Designing a nanobody against the bacterial toxin YoeB

The site on the bacterial toxin YoeB mixes oily side chains with charged and polar ones, spread over loops, a helix and a strand. A binder has to cover the nonpolar surface without crowding it or stranding polar groups away from water.

Target sequence: MAEKVSKIHYTSHYLKGYAKLPKRIQGKQDKKEQWFRANPFDIRLETHNLQGNLKGFYAYSITRTHRALFRFITPNEVIFYDIGTHSVYK

Starting nanobody (VHH): QVQLQESGGGLVQAGGSLRLSCAASGSTFILISAGWYRQAPGKEREFVAAISRGGSTTYADSVKGRFTISRDNAKNTVYLQMNSLKPEDTAVYYCAVVVRGETYQFYWGQGTQVTVSS

Modelled complex:
Amino acid sequence: MAEKVSKIHYTSHYLKGYAKLPKRIQGKQDKKEQWFRANPFDIRLETHNLQGNLKGFYAYSITRTHRALFRFITPNEVIFYDIGTHSVYK
Amino acid sequence: QVQLQESGGGLVQAGGSLRLSCAASGSTFILISAGWYRQAPGKEREFVAAISRGGSTTYADSVKGRFTISRDNAKNTVYLQMNSLKPEDTAVYYCAVVVRGETYQFYWGQGTQVTVSS
Repeated sequence: MAEKVSKIHYTSHYLKGYAKLPKRIQGKQDKKEQWFRANPFDIRLETHNLQGNLKGFYAYSITRTHRALFRFITPNEVIFYDIGTHSVYK
Repeated sequence: QVQLQESGGGLVQAGGSLRLSCAASGSTFILISAGWYRQAPGKEREFVAAISRGGSTTYADSVKGRFTISRDNAKNTVYLQMNSLKPEDTAVYYCAVVVRGETYQFYWGQGTQVTVSS
């Protein structure tokens, strides 16, 4: 039904995290974001809810060690909060 | 909370066919997305096929035209029909799913061995 993401908002924290990543990882995130826009639950993203202090947030995998952290505003609109290693779970 | 049961693996001669099944069971949930991966000895796990909630499919180039992924939502089961099998297809095949119960969760299956003899 509402699988496509039409709008992504980025927090300043996300943008700072993205800018610090090696170019290789930025490139992988750019590709993953394309899949995400087409279907945020594309199996290749390994999208899931988080627990504990981040209950209500979602993450998807960029690499084995890097993740993007986000929430849905509507089924087609999301906010990206953070990107980086597993430390994004603080 | 959700368990995956893979089946249908085995030994088959080149040119043959196998059908893999991955049944998801547990508490009330919706099967959102699913896929198959494989890992041959000494190699990295690689993507094989995926199917979305709406039924859209994606395949690795190496299996296009020979493998078909499908799903039966009433049974929460994902299938991989594997035709025209080659020795290169020999691997442990893993299903993967995203389900929605109280939360969205991603699960790997434990794998099923497929061996294609020449």

All structures and binding effects here come from computation, and none is an experimental result. Residues are numbered sequentially along each chain, not by an antibody scheme. Each step makes one or two replacements in the reference, the best design so far, and is compared with it.

Q: Does S to N at position 33, in CDR1, do anything to predicted binding?

A: Yes, it weakens it. The binder's S33 hydrogen-bonds to the backbone of target F41 and lies against target I43. With asparagine the complex cannot be modelled reliably, which suggests that the longer amide fits poorly where the small hydroxyl sits. The starting design remains the reference.

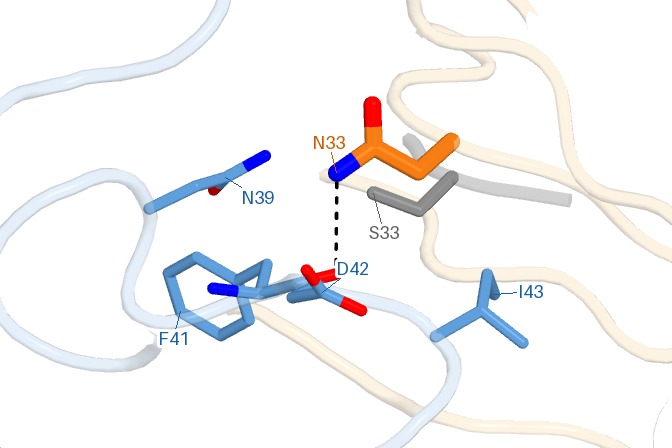
S to N at position 33 near target N39, F41, D42 and I43, with the old side chain gray, the new one orange and target residues blue. Only one of the repeated predictions is pictured each time, with dashes for its possible hydrogen bonds; some don't hold up in repeat predictions, and the text doesn't count them.

Q: Is predicted binding diminished with T to W at position 58, in CDR2, and Q to T at position 105, in CDR3?

A: Yes, it is diminished. Tryptophan only grazes target R44, as threonine does, so its bulk adds little contact. Threonine at 105 loses glutamine's faint contacts with target H48, N49 and Q51. Either replacement could be responsible, and neither is kept.

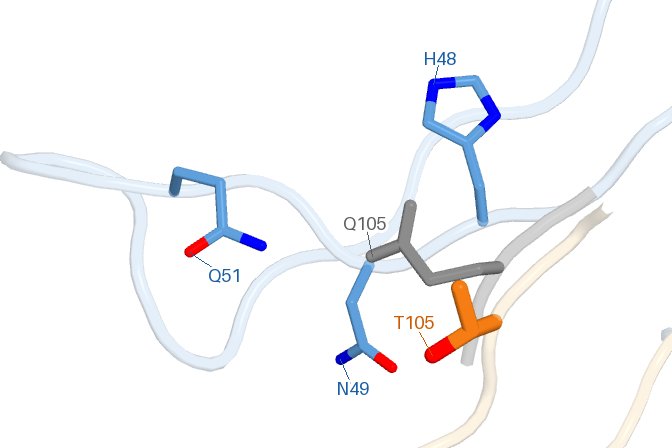
Q to T at position 105, with target H48, N49 and Q51.

Q: Is the version with A to L at position 34, in CDR1, predicted to bind better than the reference?

A: No, it is expected to be a much poorer binder. Alanine just brushes target I43, and the leucine variant has no dependable binding pose. There may be too little room for leucine, so alanine stays.

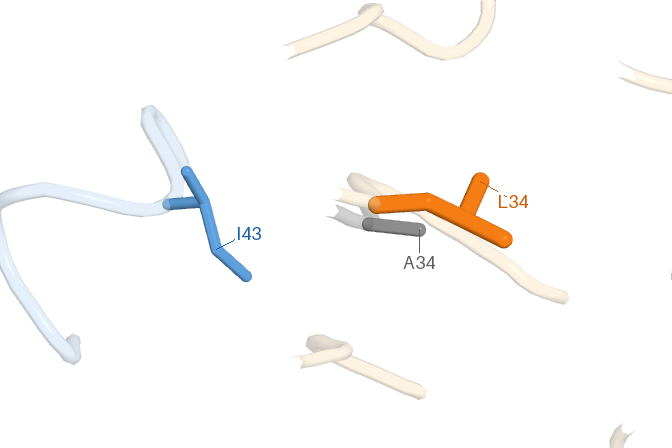
A to L at position 34, with target I43.

Q: Do R to N at position 53, in CDR2, and F to T at position 106, in CDR3, affect modelled binding?

A: Yes, they weaken it greatly and are dropped. The binder's R53 hardly reaches target E3, whereas its F106 rests against target I43 and E46. The variant cannot be placed with confidence. Losing the ring's nonpolar cover is a plausible cause, but the pair does not isolate it.

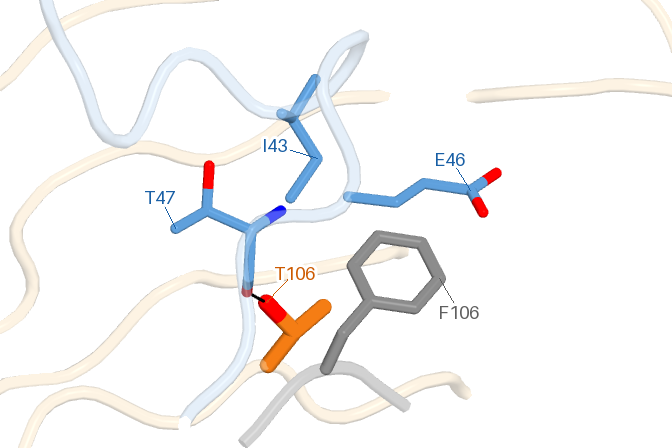
F to T at position 106, with target I43, E46 and T47.

Q: Does T to S at position 103, in CDR3, diminish predicted binding?

A: No, it is about the same. Both side chains lie against target N49, so threonine's extra methyl group seems to matter little. With no gain, the reference keeps threonine.

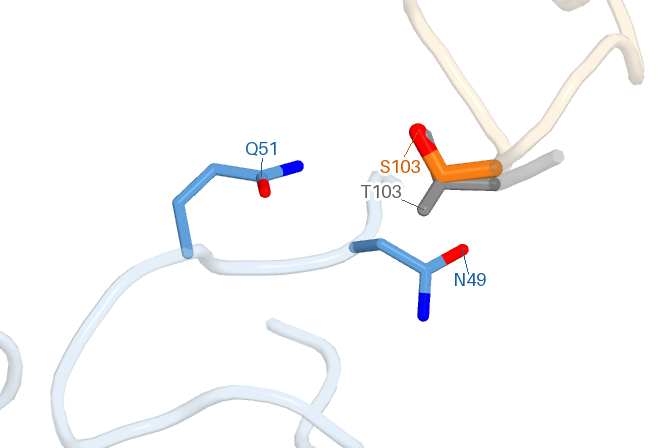
T to S at position 103, with target N49 and Q51.

Q: Would G to L at position 54 and T to D at position 58, both in CDR2, make a better predicted binder?

A: Yes, this is the better binder in the model. Leucine keeps the backbone hydrogen bond to target E3 and adds side-chain contact with it, and the binder's S52 gains a hydrogen bond to E3. Where threonine only skims target R44, aspartate sits against it and forms a salt bridge, pairing opposite charges. The credit cannot be divided, and both replacements enter the reference.

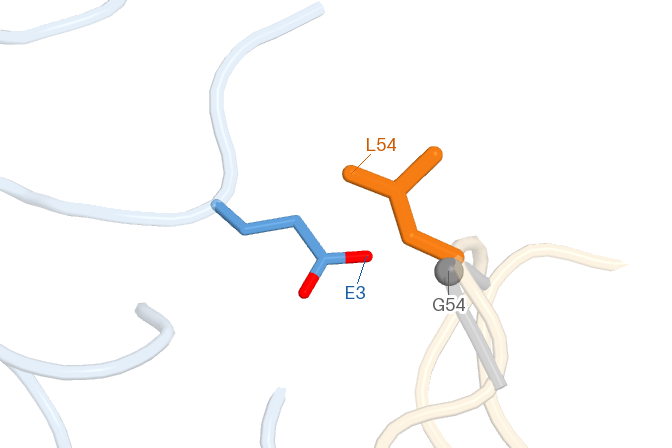
G to L at position 54, with target E3.

Q: Does A to V at position 34 make any difference to computed binding?

A: Yes, it weakens it, and alanine is retained. Valine touches target I43 as lightly as alanine does, so the contacts do not explain the loss. Taken with the leucine result, it suggests that this position has little tolerance for extra bulk.

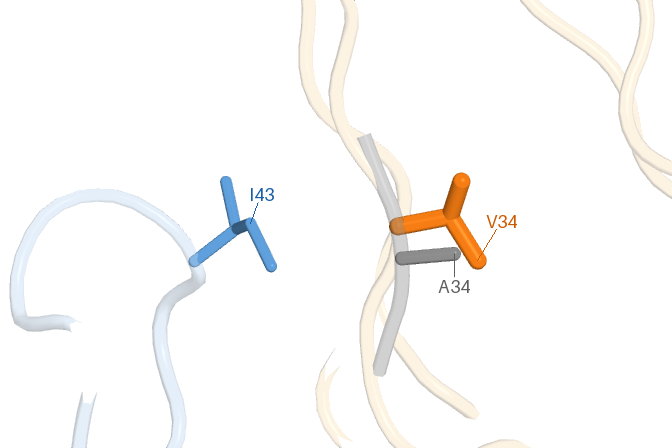
A to V at position 34, with target I43.

Q: Is predicted binding reduced by D to L at position 58 with Q to R at position 105?

A: Yes, it is reduced. Leucine still lies against target R44 but cannot form the salt bridge. Arginine at 105 grazes only target Q51, where glutamine also brushes H48 and N49. The binder's S52 and L54 lose their hydrogen bonds to target E3, although L54 gains contact with target M1. The lost polar pairings are a likely cause, but neither replacement is isolated. The reference stands.

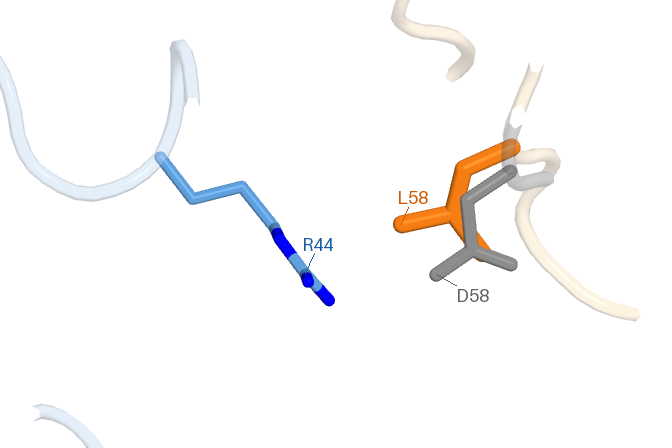
D to L at position 58, with target R44.

Q: Is the variant with S to Y at position 33 and L to Y at position 54 expected to outperform the reference?

A: No, its predicted binding is far poorer, and it is set aside. In the reference, S33 bonds to the backbone of target F41 and L54 engages target E3. With the tyrosines, no trustworthy pose emerges. Crowding at 33 would fit the asparagine result, though the ring at 54 may contribute too.

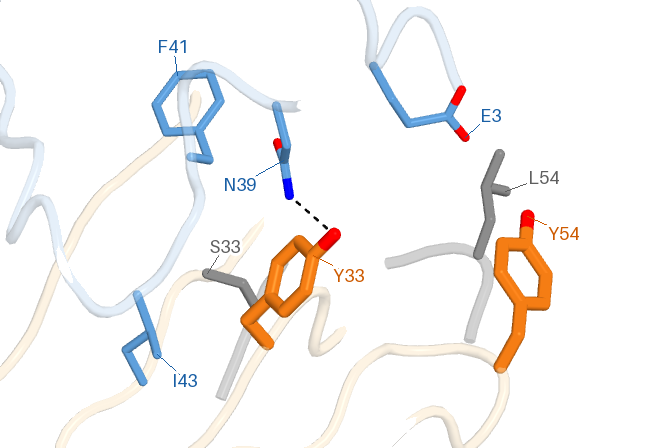
S to Y at position 33 and L to Y at position 54, with target E3, N39, F41 and I43.

Q: Does Y to V at position 104, in CDR3, do anything to predicted binding?

A: Yes, it strengthens it, and valine joins the reference. Like tyrosine, it contacts target F41 and Y58, and its backbone keeps the hydrogen bonding to target N49. Close packing against N49 is lost, as is that of the binder's D58 against target R44, so the contacts do not explain the gain. Valine favors an extended backbone, which may suit the pairing with N49.

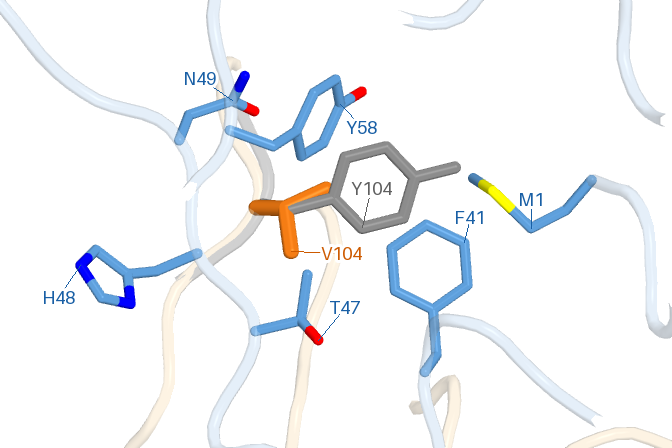
Y to V at position 104, with target M1, F41, T47, H48, N49 and Y58.

Q: Is modelled binding diminished by R to M at position 53?

A: No, it is essentially undiminished. In this reference, arginine hydrogen-bonds to the backbone of target M1, while methionine makes no lasting contact. That bond to the end of the target chain apparently contributes little. Arginine stays, since nothing is gained.

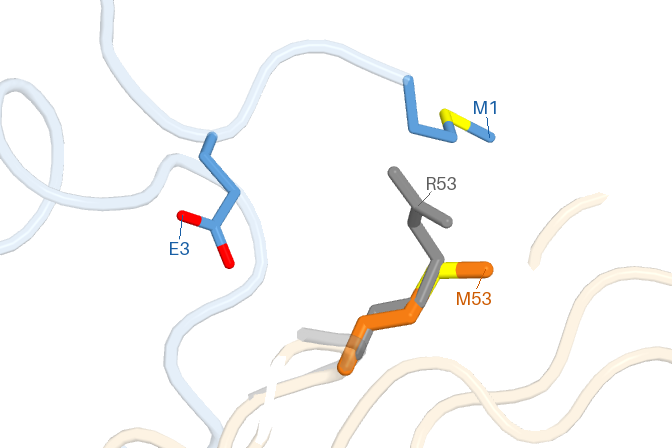
R to M at position 53, with target M1 and E3.

Q: Do A to H at position 34 and R to L at position 100, in CDR3, give a better predicted binder?

A: No, they give a much poorer one and are discarded. The binder's A34 brushes target I43, while its R100 lies along target M1 and hydrogen-bonds to target Y58. The variant has no reliable pose. Histidine adds bulk where leucine and valine both lower predicted binding, and a leucine side chain at 100 cannot hydrogen-bond, so either could matter.

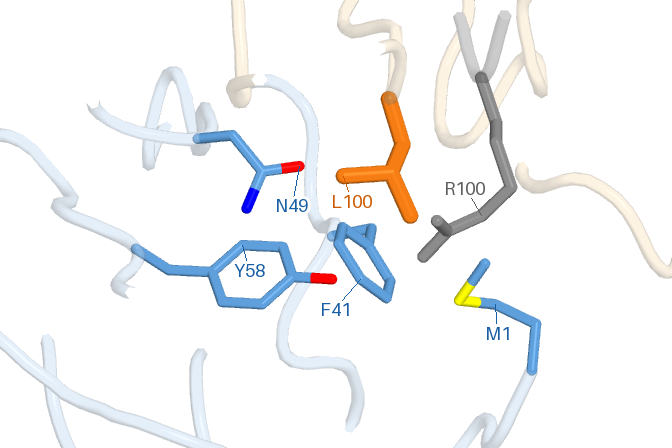
R to L at position 100, with the variant laid onto the earlier design's pose and target M1, F41, N49 and Y58 drawn.

Q: Does A to M at position 96, in CDR3, change predicted binding at all?

A: Not really, it is neutral, and alanine stays. Methionine keeps the contact with target I43 and also reaches E46. The binder's S33 gains a hydrogen bond to target N39 and contact with F41, and framework F47 meets target I43. However, the binder's F106 loses its contact with I43, so the changes may offset one another.

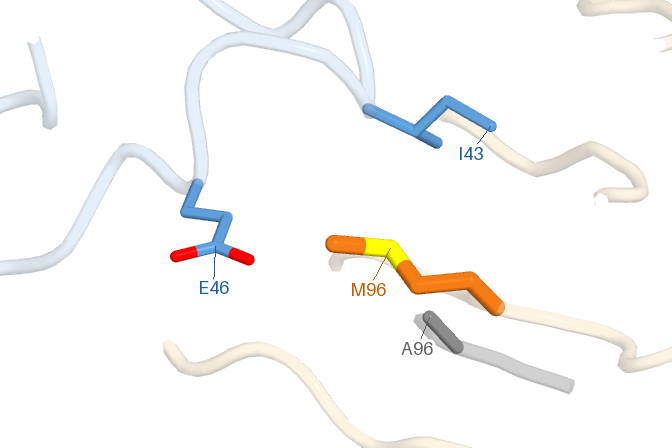
A to M at position 96, with target I43 and E46.

Q: Is predicted binding diminished by V to I at position 98, in CDR3?

A: No, it is enhanced, and isoleucine is carried forward. Valine only skims target F41, I43 and T47, whereas isoleucine nestles against these and E46. Its extra carbon probably fills a gap over the nonpolar patch while preserving valine's branched shape.

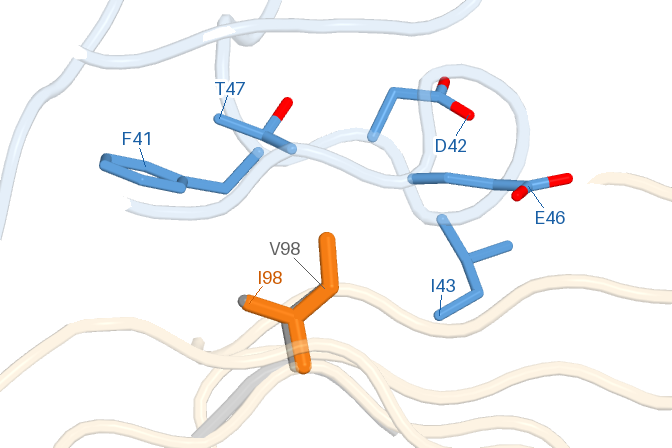
V to I at position 98, with target F41, D42, I43, E46 and T47.

Q: Is the version with T to I at position 103 and F to K at position 106 expected to bind better?

A: No, it is predicted to bind far more poorly, and neither is kept. Isoleucine contacts target N49 as threonine does. Lysine keeps phenylalanine's contacts with target I43 and E46, adding a hydrogen bond to the I43 backbone and a salt bridge with E46. The binder's S52 regains its bond to target E3, but I98 loses touch with target T47. The new bonds may not repay the cost of burying a charge and losing the ring, though position 103 could share the blame.

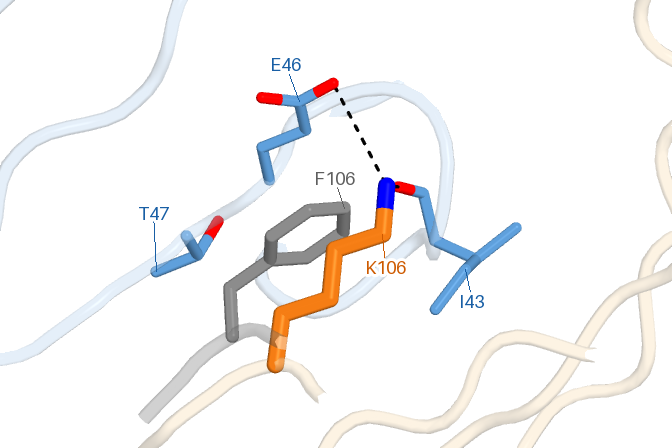
F to K at position 106, with target I43, E46 and T47.

Q: Do I to G at position 32, in CDR1, and R to T at position 53 affect computed binding?

A: Yes, they weaken it sharply, so the reference holds. Glycine gives up isoleucine's contact with target F41, and threonine gives up arginine's with target M1. The binder's I98 loses target E46 and T47, and its R100 loses M1, although S33 gains target I43 and R100 gains F41. Since methionine at 53 is neutral, losing I32 is the likelier cause, but it is not tested alone.

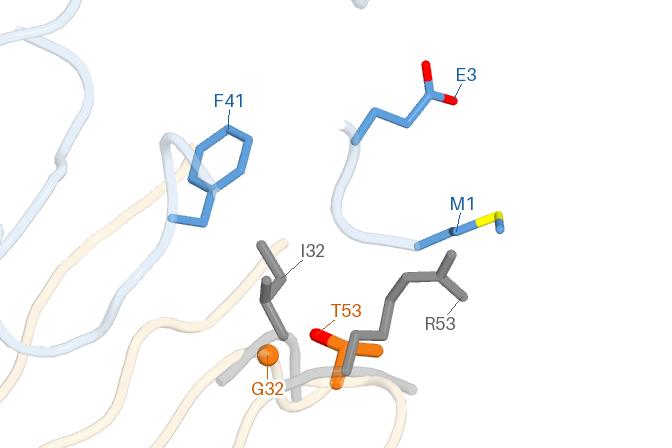
I to G at position 32 and R to T at position 53, with target M1, E3 and F41.

Q: Is predicted binding diminished with G to A at position 35, in CDR1, and V to H at position 104?

A: Yes, severely, and both are dropped. The binder's G35 lightly touches target I43, and its V104 meets target F41 and Y58 while bonding to N49. The variant cannot be positioned reliably. A methyl group at 35 may crowd I43, or polar histidine may suit the aromatic neighbors poorly. Size alone is a weak explanation at 104, where tyrosine can be accommodated.

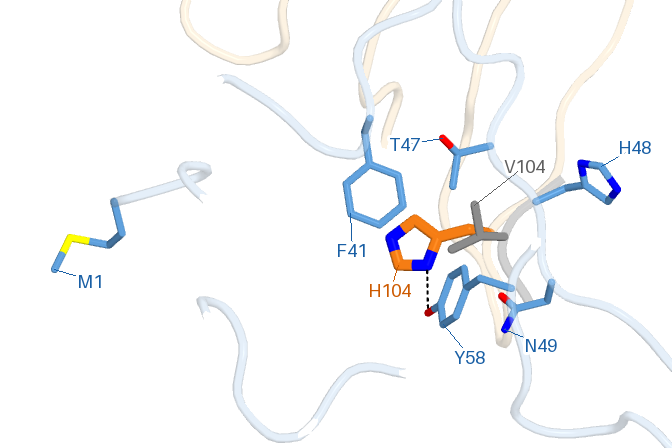
V to H at position 104, with target M1, F41, T47, H48, N49 and Y58.

Q: Does S to L at position 52, in CDR2, make a better predicted binder than the reference?

A: No, it makes a poorer one, and serine stays. Leucine presses against target N39, which serine only brushes. Closer contact does not help here, perhaps because an oily group shields a polar amide without offering it a hydrogen bond.

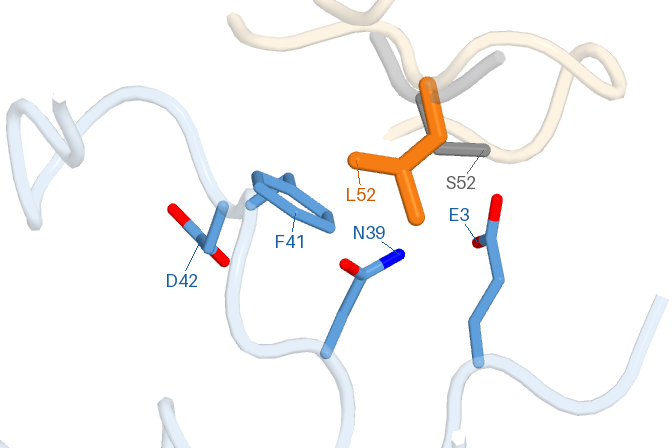
S to L at position 52, with target E3, N39, F41 and D42.

The best design overall carries G to L at position 54, T to D at position 58, V to I at position 98 and Y to V at position 104. It is predicted to bind far better than the start, and its interface is modelled with confidence.

Final nanobody: QVQLQESGGGLVQAGGSLRLSCAASGSTFILISAGWYRQAPGKEREFVAAISRLGSTDYADSVKGRFTISRDNAKNTVYLQMNSLKPEDTAVYYCAVIVRGETVQFYWGQGTQVTVSS

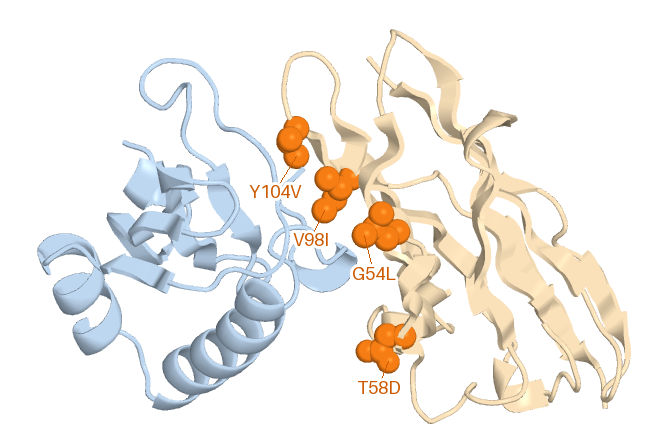
The whole final complex, with the target pale blue, the binder pale orange and side chains that differ from the start as orange spheres.

The predictions favor closely fitted nonpolar side chains around target F41 and I43. The binder's I32, A96, I98, V104 and F106 cover this patch, with single replacements supporting isoleucine at 98 and valine at 104. Around it, they favor a small hydroxyl at 33 for the target F41 backbone and a backbone at 104 that pairs with target N49. Beside target R44, which framework F47 also contacts, they favor aspartate at 58. That acid arrives together with L54, which has no steady target contact in the final model. Serine at 103 and methionine at 53 or 96 are each tolerated without predicted gain.

The predictions argue against larger side chains at 33 and 34 and against leucine at 52. On the less certain evidence of paired replacements, they also disfavor removing the side chain at 32 or trading the ring at 106 for a polar or charged group. Added contacts and salt bridges do not by themselves ensure stronger predicted binding, and each appears to help only where its size and polarity suit the surface beneath it.